The target, an ArsR-family transcriptional regulator from Pseudonocardiaceae: MATSGRTDVAPVRAVRTLESDEHAAQLFKALADPVRIRLVRLVRTAANGEECFCGLSTEFDMPQPSLSHHLSVLVKAGVLSRERRGTWSWYRVCPEAWQALSAILEPGGLLVRRPATEPDSCR

The starting antibody Fv: VH: EVQLVESGGGLVQPGGSLRLSCAASGFTIGVYLMNWVRQAPGKGLEWVSYIDSQYGDIYYADSVKGRFTISRDNAKNSLYLQMNSLRAEDTAVYYCARLDLSKKPNGEIFNKMYWGQGTLVTVSS VL: DIVMTQSPLSLPVTPGEPASISCRSSQSLLLSKGLQLLDWYLQKPGQSPQLLIYLASKRDSGVPDRFSGSGSGTDFTLKISRVEAEDVGVYYCMQSADFITFGQGTRLEIK

Predicted structure:
């Protein structure tokens, strides 16, 4: 009888990269900016793991439209979540985005060869 | 220079409709929290509605919910208020307003509402 | 919904004397980073509202130093150290912490 891995071996590692190339690209594009990296860090380290637009605006010397644009890029990519609380939006880091990035970047993932090992699984 | 110019006010009968416009200049309307605030003759200020530029969140005061619709046209840099089923108590000067939380050049944070001159809506038989 | 309550609603003042206006909110207006989202506006006769004090205590550009704001949380005060004739109008406190609401207004008049 086939193992739990089945006799028809679908490429399990390819299946582990369930996200399209487009989704991976969206995640990397969202994080490929020093302002957005800093925004994620500020939100992650804020009290209770969340920060309002009001608090974030005190940390950057830039116009409100520029900061708002950076936050919207992170929200659309799923890196941050946004909750409107009356006048101001509040942001939290989405762990699902980091799980997806980890899956893309782990050995055997979408973008990383498994380290060279002897073919011991065949020996 | 931030400028907001309201138009479209006038005399209308109860149950009628009217559309207010607000032309913005000196900034891009689509990236700010835009508001309508009204003031009945001899009375205080009452917030009516806002639209969040980035996410499209829209909120209304209970007194106008279901009757008024806020919208914007980014290509025309304009804010609108469609008012339906008008009542006598909707008689007021209607202000277009931008709420701005930002840094001054000296690094100090400020919070400021920018107001237009207002447009008068009179609902009367 | 945050209710804003001003007192007094009518404030006749002799020129040169001080004036004080109270504003109370039904909920704290303190947000992140110590921001007190309470502002004071003056509406002079026939004009749109003009900002006087923002973030509870900071004067807007061009506002005379006879105007001062204080308070925190739910209790706020606007003071005018020496009222002048040009100060006539209706004063509003406004909160922007949770939606936007105004106090009822305080009409300041010279007697």
């Amino acid at each position: 009888m086939a193992t739990s891995g089945r006799t028809d071996v679908a490429p399990v590692r390819a299946v582990r990269t369930l996200e399209s190339d487009e989704h991976a690209a969206q995640l990397f594009k969202a994080l490929a900016d020093p302002v957005r990296i800093r925004l994620v860090r500020l939100v992650r380290t804020a009290a209770n793991g969340e920060e309002c637009f009001c608090g974030l605006s005190t940390e950057f010397d830039m116009p409100q439209p520029s900061l708002s644009h950076h936050l919207s890029v992170l929200v659309k990519a799923g890196v941050l979540s946004r909750e409107r609380r009356g006048t101001w939006s509040w942001y939290r880091v989405c762990p699902e985005a980091w799980q997806a990035l980890s899956a893309i970047l782990e050995p055997g993932g979408l973008l990383v060869r498994r380290p060279a090992t002897e073919p011991d699984s065949c020996r | 220079e931030v400028q907001l110019v309201e138009s479209g006010g006038g005399l209308v009968q109860p149950g009628g409709s009217l559309r207010l416009s607000c032309a913005a200049s000196g900034f891009t309307i689509g990236v700010y929290l835009m508001n309508w605030v009204r003031q009945a003759p001899g009375k205080g200020l009452e917030w009516v509605s806002y639209i969040d530029s980035q996410y499209g969140d829209i909120y209304y005061a209970d007194s106008v919910k279901g009757r008024f619709t806020i919208s914007r046209d980014n290509a025309k840099n304009s804010l609108y208020l469609q008012m339906n089923s008008l009542r006598a108590e909707d008689t007021a000067v209607y202000y277009c307003a931008r709420l701005d939380l930002s840094k001054k050049p000296n690094g100090e944070i400020f919070n400021k509402m920018y107001w237009g001159q207002g447009t008068l809506v009179t609902v009367s038989s | 919904d945050i209710v804003m309550t001003q007192s007094p609603l009518s404030l006749p003042v002799t020129p040169g004397e001080p004036a004080s206006i109270s504003c109370r909110s039904s909920q704290s207006l303190l947000l992140s980073k110590g921001l007190q989202l309470l502002d004071w506006y003056l509406q002079k006769p026939g004009q749109s509202p003009q900002l006087l004090i923002y973030l509870a205590s900071k004067r807007d550009s061009g506002v005379p130093d006879r105007f001062s704001g204080s308070g925190s949380g739910t209790d706020f005060t606007l003071k005018i150290s020496r009222v002048e004739a040009e100060d006539v109008g209706v004063y509003y406190c406004m909160q922007s912490a949770d939606f936007i609401t105004f106090g009822q207004g305080t009409r300041l008049e010279i007697k």

The site spanned a helical stretch around C54, T58 and E59, a helix carrying Q64 through S72, and strands presenting R82, R84 and W88, joined by a loop at G86 and T87. Target residues have no prefix here, while H: and L: mark the antibody's heavy and light chains, each numbered sequentially. All structures and binding outcomes are computer predictions, not measurements. Each variant was built on the incumbent, the best design so far, and compared with it.

## Variant 1: CDR-H2 and CDR-H3

H:D52G, H:Y59V and H:L101M together weakened the modelled interaction. H:D52 had formed a salt bridge with R84, H:Y59 had rested against that arginine, and H:L101 had lain against C54 and W88. The variant could not be placed reliably. Stripping away R84's partners is a plausible cause, though no edit was isolated.

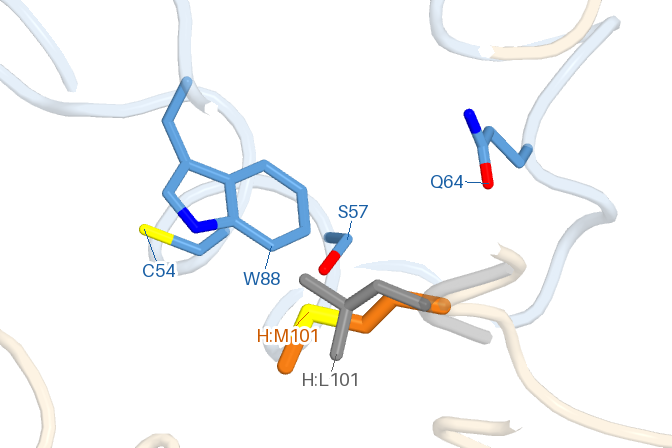
H:L101M near C54, Q64 and W88, with the old side chain in gray, the new one in orange and target residues in blue. In every panel, a dashed line is a polar contact in that particular model; the text follows the consensus of the predictions, so the two can differ.

## Variant 2: edits in both chains

With H:Y32R, H:D52T, L:S32T and L:L37M, the modelled interaction got weaker. The original residues had met Q64 and P65, R84, E51, and W88, respectively. The new arrangement was uncertain, but threonine cannot replace the charge that H:D52 had offered R84.

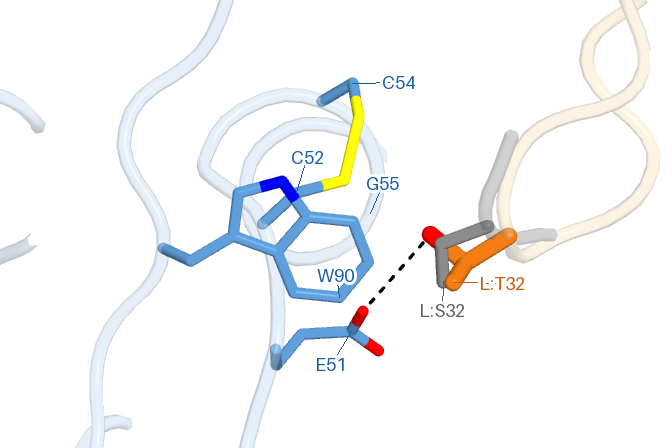
L:S32T beside E51, C52 and C54.

## Variant 3: across the heavy-chain loops

Combining H:Y32H, H:L33F, H:D57L and H:N111R made the modelled interaction much weaker. H:D57 had formed salt bridges with R82 and R84, which leucine cannot do, while H:L33 and H:N111 had only grazed the target. No dependable structure emerged to apportion the blame.

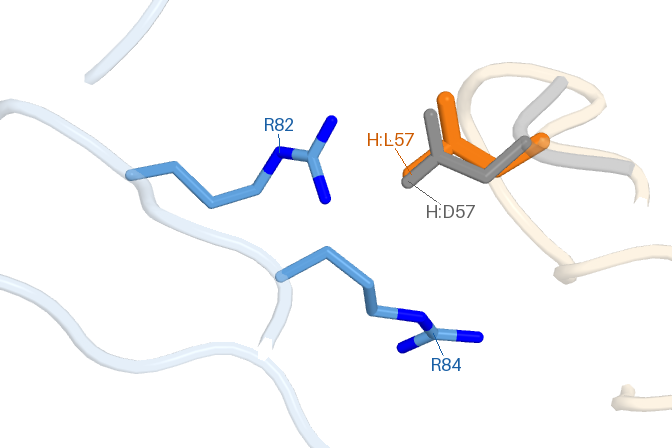
H:D57L near R82 and R84, with the variant laid onto the earlier design's pose.

## Variant 4: H:D57 alone

H:D57I sharply weakened the modelled interaction. Its binding geometry was unresolved, but this time the loss belonged to a single position. Isoleucine put a hydrocarbon where a carboxylate had balanced R82 and R84. That lost charge pairing probably mattered, and could explain variant 3 too.

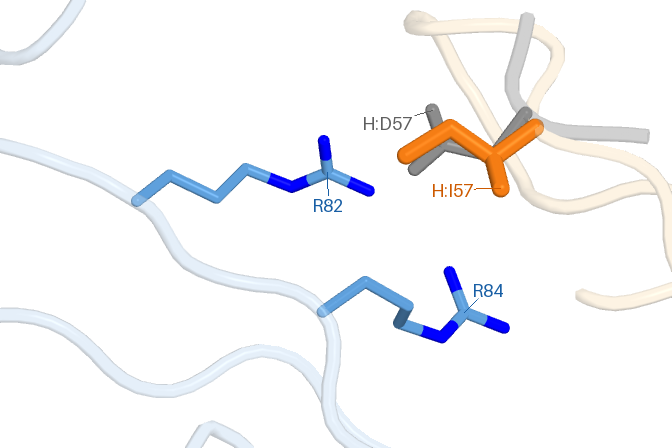
H:D57I with R82 and R84.

## Variant 5: an amide in CDR-L3

L:D98N left the modelled interaction about the same, and the incumbent stayed. Aspartate and asparagine both merely brushed R85, G86 and T87. An acid near an arginine evidently need not contribute much if the two hardly engage.

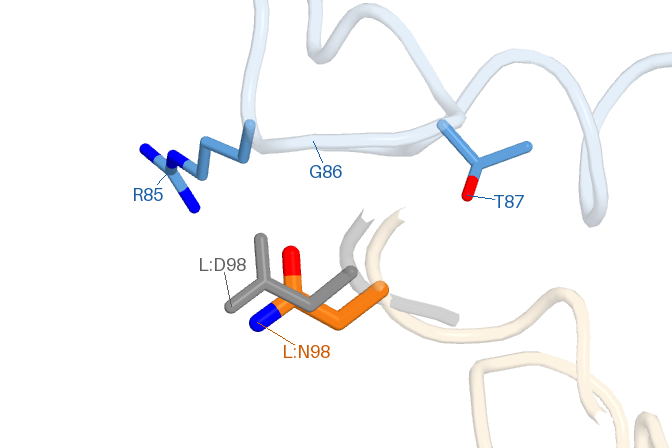
L:D98N next to R85, G86 and T87.

## Variant 6: leucine at L:96

The modelled interaction held steady with L:S96L, which was not kept. Leucine preserved serine's backbone hydrogen bonds to T87 and W88 and added side-chain contact with W88. Meanwhile H:L99 lost its own contact with that ring, so gain and loss may have cancelled.

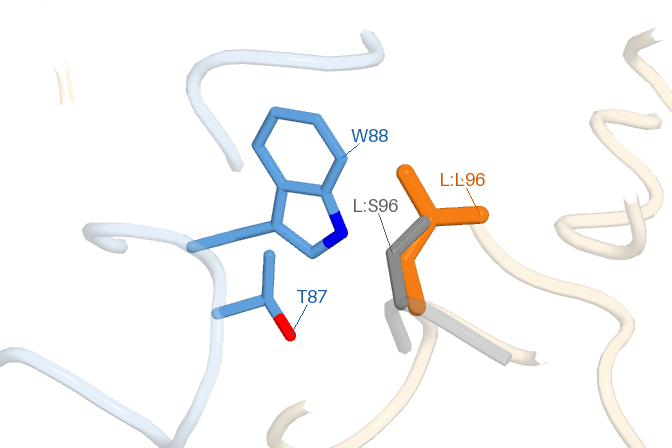
L:S96L beside T87 and W88.

## Variant 7: CDR-H3 and CDR-L1

H:D100F, H:I109R and L:L35I gave a weaker modelled interaction. H:D100 had only skimmed Q64, but H:I109 and L:L35 had both leaned on T58, the latter also reaching C54. Changing their charge or shape may have spoiled that fit, although the predicted structure was too uncertain to tell.

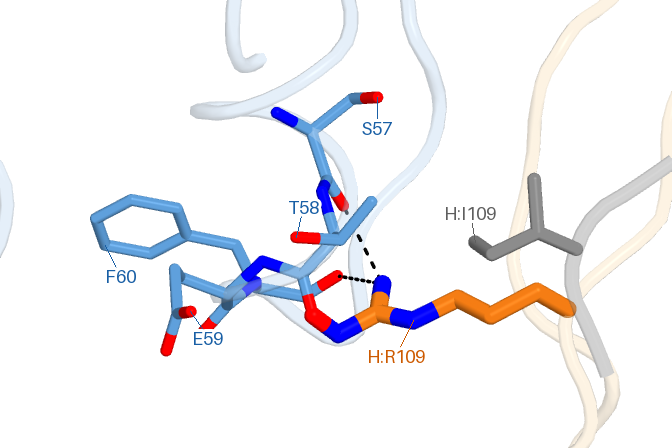
H:I109R near S57, T58, E59 and F60.

## Variant 8: aromatics out and in

The modelled interaction became far weaker with H:Y55K, L:L35H and L:F99Y. H:Y55 had lain against S72 and R82, L:L35 against C54 and T58, and L:F99 against G86. A lysine beside R82 could be repelled, but with simultaneous edits and no trustworthy placement, that remains a guess.

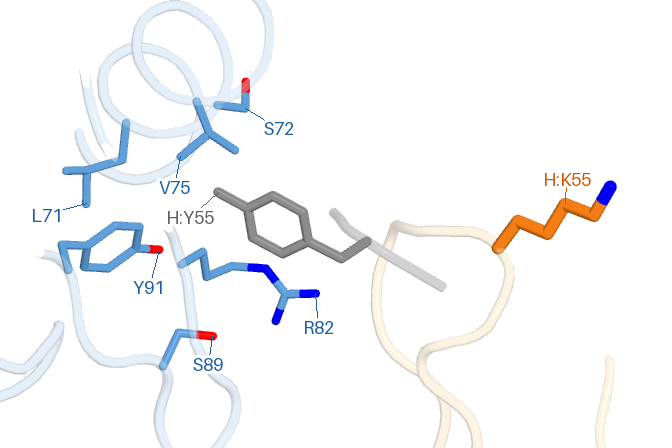
H:Y55K near S72, V75 and R82, with the variant superimposed on the earlier design's pose.

## Variant 9: lysine at L:32

L:S32K weakened the modelled interaction. Serine had hydrogen-bonded to E51, and the lysine variant found no convincing position on the target. Although lysine complements glutamate in charge, this spot may suit a short hydrogen-bonding side chain better.

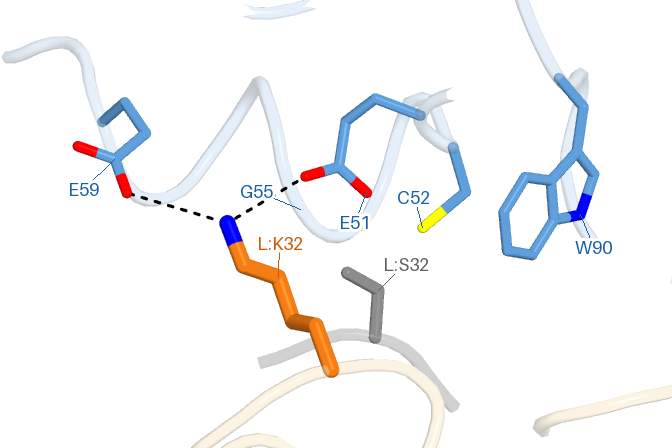
L:S32K near E51 and E59.

## Variant 10: tryptophan at H:55

H:Y55W strengthened the modelled interaction and became the incumbent. Tryptophan kept tyrosine's contacts with S72 and R82 and also reached V75, so the broader ring probably covered this patch better. Elsewhere, H:V31 and H:S102 gained hydrogen bonds with Q64 and H:L101 met S57, while L:K33 lost its salt bridge to E51.

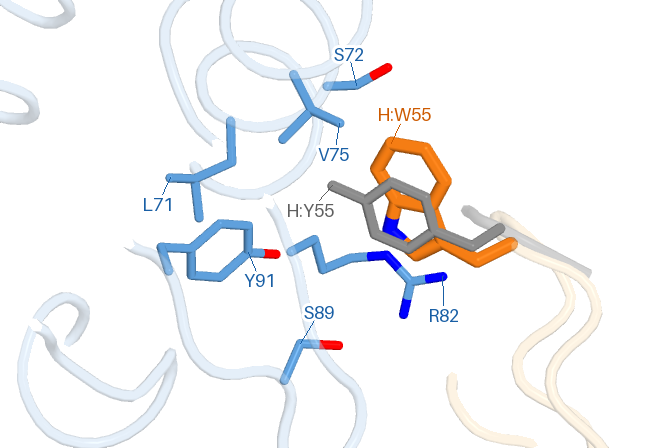
H:Y55W with S72, V75 and R82.

## Variant 11: threonine at L:96

With L:S96T, the modelled interaction grew stronger, and the edit was carried forward. The backbone hydrogen bonds to T87 and W88 persisted, and L:K33 gained close contact with E59. These contacts do not clearly explain the gain. Threonine's branching might steady the loop in a way that serine and leucine did not.

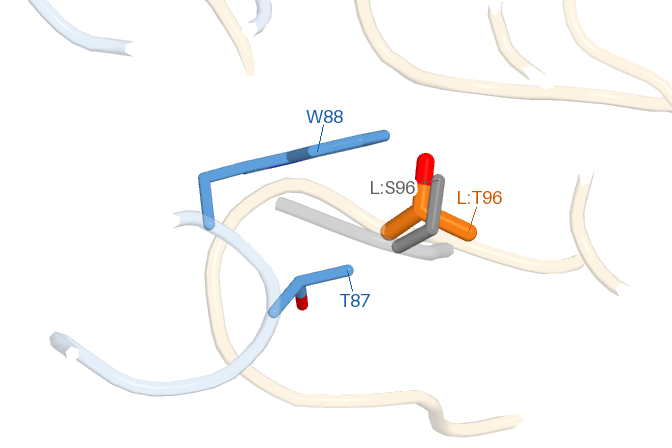
L:S96T beside T87 and W88.

## Variant 12: CDR-H3 and CDR-L2

H:D100N, H:K103M, H:N111L and L:D60F produced a stronger modelled interaction, and all entered the incumbent. H:L111 settled against W88, which asparagine had only grazed, plausibly a better match for the nonpolar ring. H:M103 kept contact with D61 but gave up lysine's hydrogen bond to the T58 backbone. H:N100 remained marginal, and L:F60 had no consistent target contact. Nearby, L:L31 shifted from C54 to W90. No edit can take sole credit.

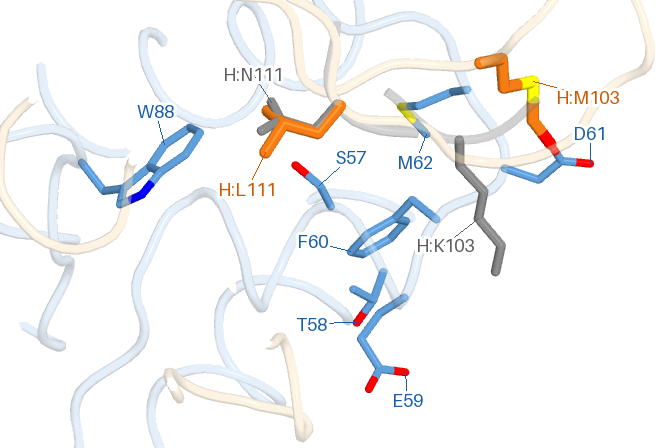
H:K103M and H:N111L with T58, F60, D61 and W88.

## Variant 13: moving acidic side chains

H:S102D, H:L111I, L:L31D and L:D98A greatly weakened the modelled interaction. H:S102 and L:D98 had been peripheral, whereas H:L111 and L:L31 had touched W88 and W90. Placing a charge beside W90 or reshaping W88's partner could have hurt, but the complex was too poorly defined to say.

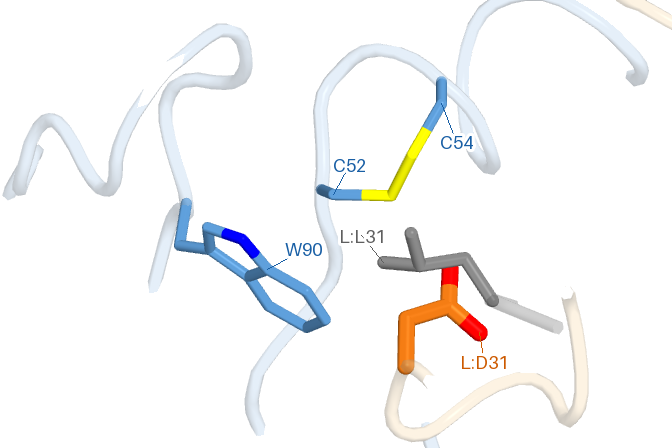
L:L31D near C52, C54 and W90.

## Variant 14: revisiting H:55

H:Q54V, H:W55Y, H:S102T and L:L37F made little difference to the modelled interaction, so none was adopted. H:V54 stayed marginal, H:T102 drifted from Q64, and L:F37 reached C54 as well as W88, while H:L99 lost W88. Tyrosine now touched V75 just as tryptophan had. Tryptophan's advantage may therefore depend on its neighbours, or other edits may have offset its removal.

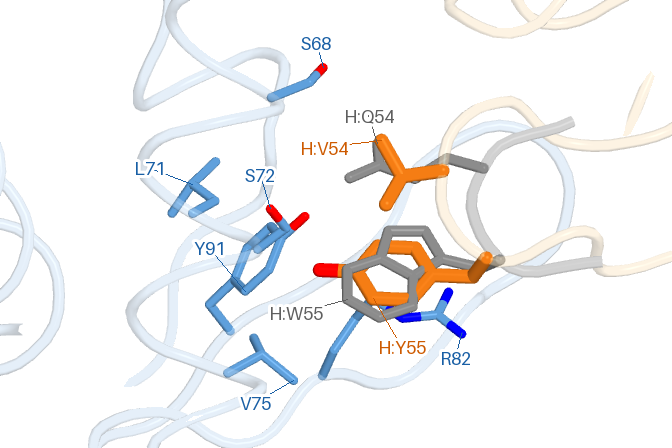
H:W55Y and H:Q54V with S68, S72, V75 and R82.

## Variant 15: changes in side-chain size

A much weaker modelled interaction followed H:Y50T, H:D52W, H:S102A and L:S32Y. H:Y50 had hydrogen-bonded to the G86 backbone, H:D52 had paired with R84, and L:S32 had bonded to E51. Disturbing these polar contacts together probably cost too much, though no reliable structure confirmed it.

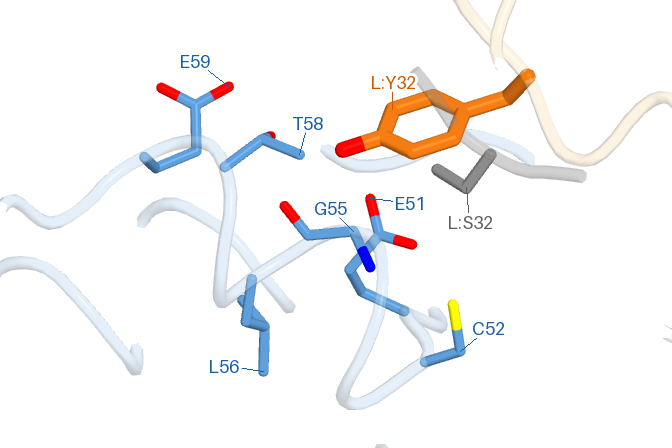
L:S32Y near E51, G55 and E59, with the variant overlaid on the earlier design's pose.

## Variant 16: methionines and a threonine

H:S102T, H:L111M and L:L37M strengthened the modelled interaction, making a new incumbent. Both methionines kept the leucines' contact with W88, and their flexibility may have improved the fit. H:T102 lost serine's faint touch on Q64. Elsewhere, H:Y59 met R84 and H:P105 met D61, while H:V31 lost its bond to Q64 and L:L31 left W90. L:L37M had also appeared in variant 2, a reminder that a losing combination does not condemn every member.

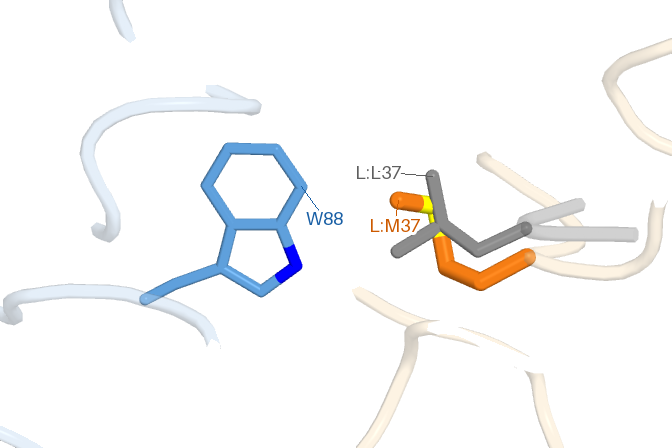
L:L37M beside W88.

## Variant 17: glutamate at H:107

H:G107E left the modelled interaction far weaker. Glycine had just brushed T58, whereas glutamate brought a negative charge close to D61. Contacts also disappeared between H:M103 and F60, H:P105 and D61, and H:I109 and T58. Repulsion, perhaps with the loss of glycine's flexibility, likely displaced the loop.

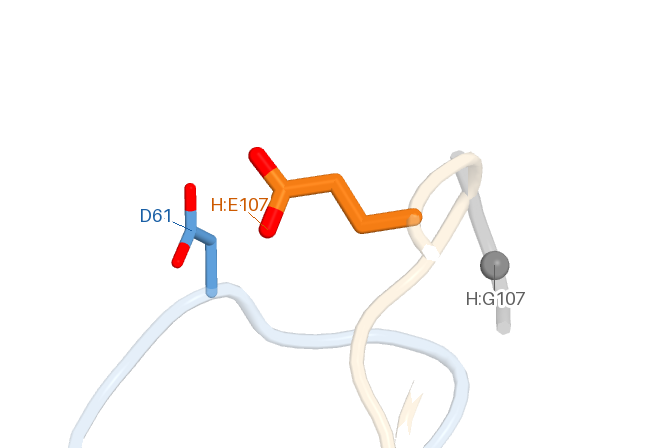
H:G107E near D61, with the old binder laid onto the new pose.

## What the predictions favor

Variant 16 was the best design, with a confidently predicted interface and a far stronger modelled interaction than the start. It carried H:Y55W, H:D100N, H:S102T, H:K103M, H:N111M, L:L37M, L:D60F and L:S96T.

Its sequence: VH: EVQLVESGGGLVQPGGSLRLSCAASGFTIGVYLMNWVRQAPGKGLEWVSYIDSQWGDIYYADSVKGRFTISRDNAKNSLYLQMNSLRAEDTAVYYCARLNLTMKPNGEIFMKMYWGQGTLVTVSS VL: DIVMTQSPLSLPVTPGEPASISCRSSQSLLLSKGLQMLDWYLQKPGQSPQLLIYLASKRFSGVPDRFSGSGSGTDFTLKISRVEAEDVGVYYCMQTADFITFGQGTRLEIK

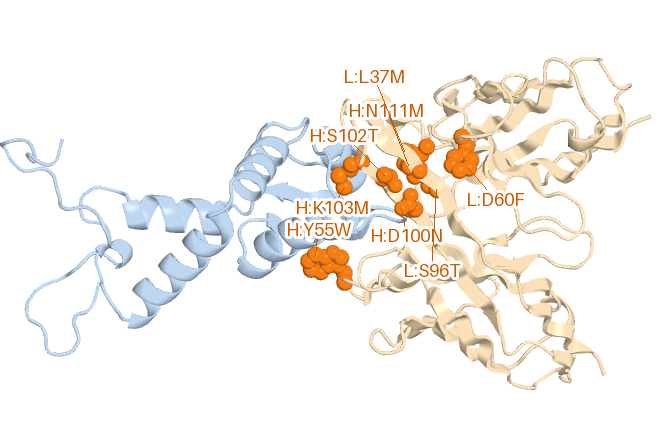
The whole final complex, with the target in pale blue, the binder in pale orange and side chains that differ from the start as orange spheres.

The predictions favor acids facing R82 and R84. The evidence was clearest for H:D57, since H:D52 was only changed in combinations. Beside them, a broad aromatic at H:55 suited S72, V75 and R82.

W88 was best served by nonpolar partners, namely H:L99, H:L101, H:M111 and L:M37. Threonine was preferred at L:96, whose backbone bonded to T87 and W88, with H:Y50 and L:F99 holding the adjacent loop. Along the stretch from C54 to L67, the best design relied on hydrophobic side chains at H:101, H:103, H:109 and L:35, flanked by L:S32 bonding to E51 and L:K33 pairing with E59.

The predictions argue against hydrophobic replacements for H:D57, a long charged side chain at L:32, and an acid at H:107, where this target already presents the negative charge of D61.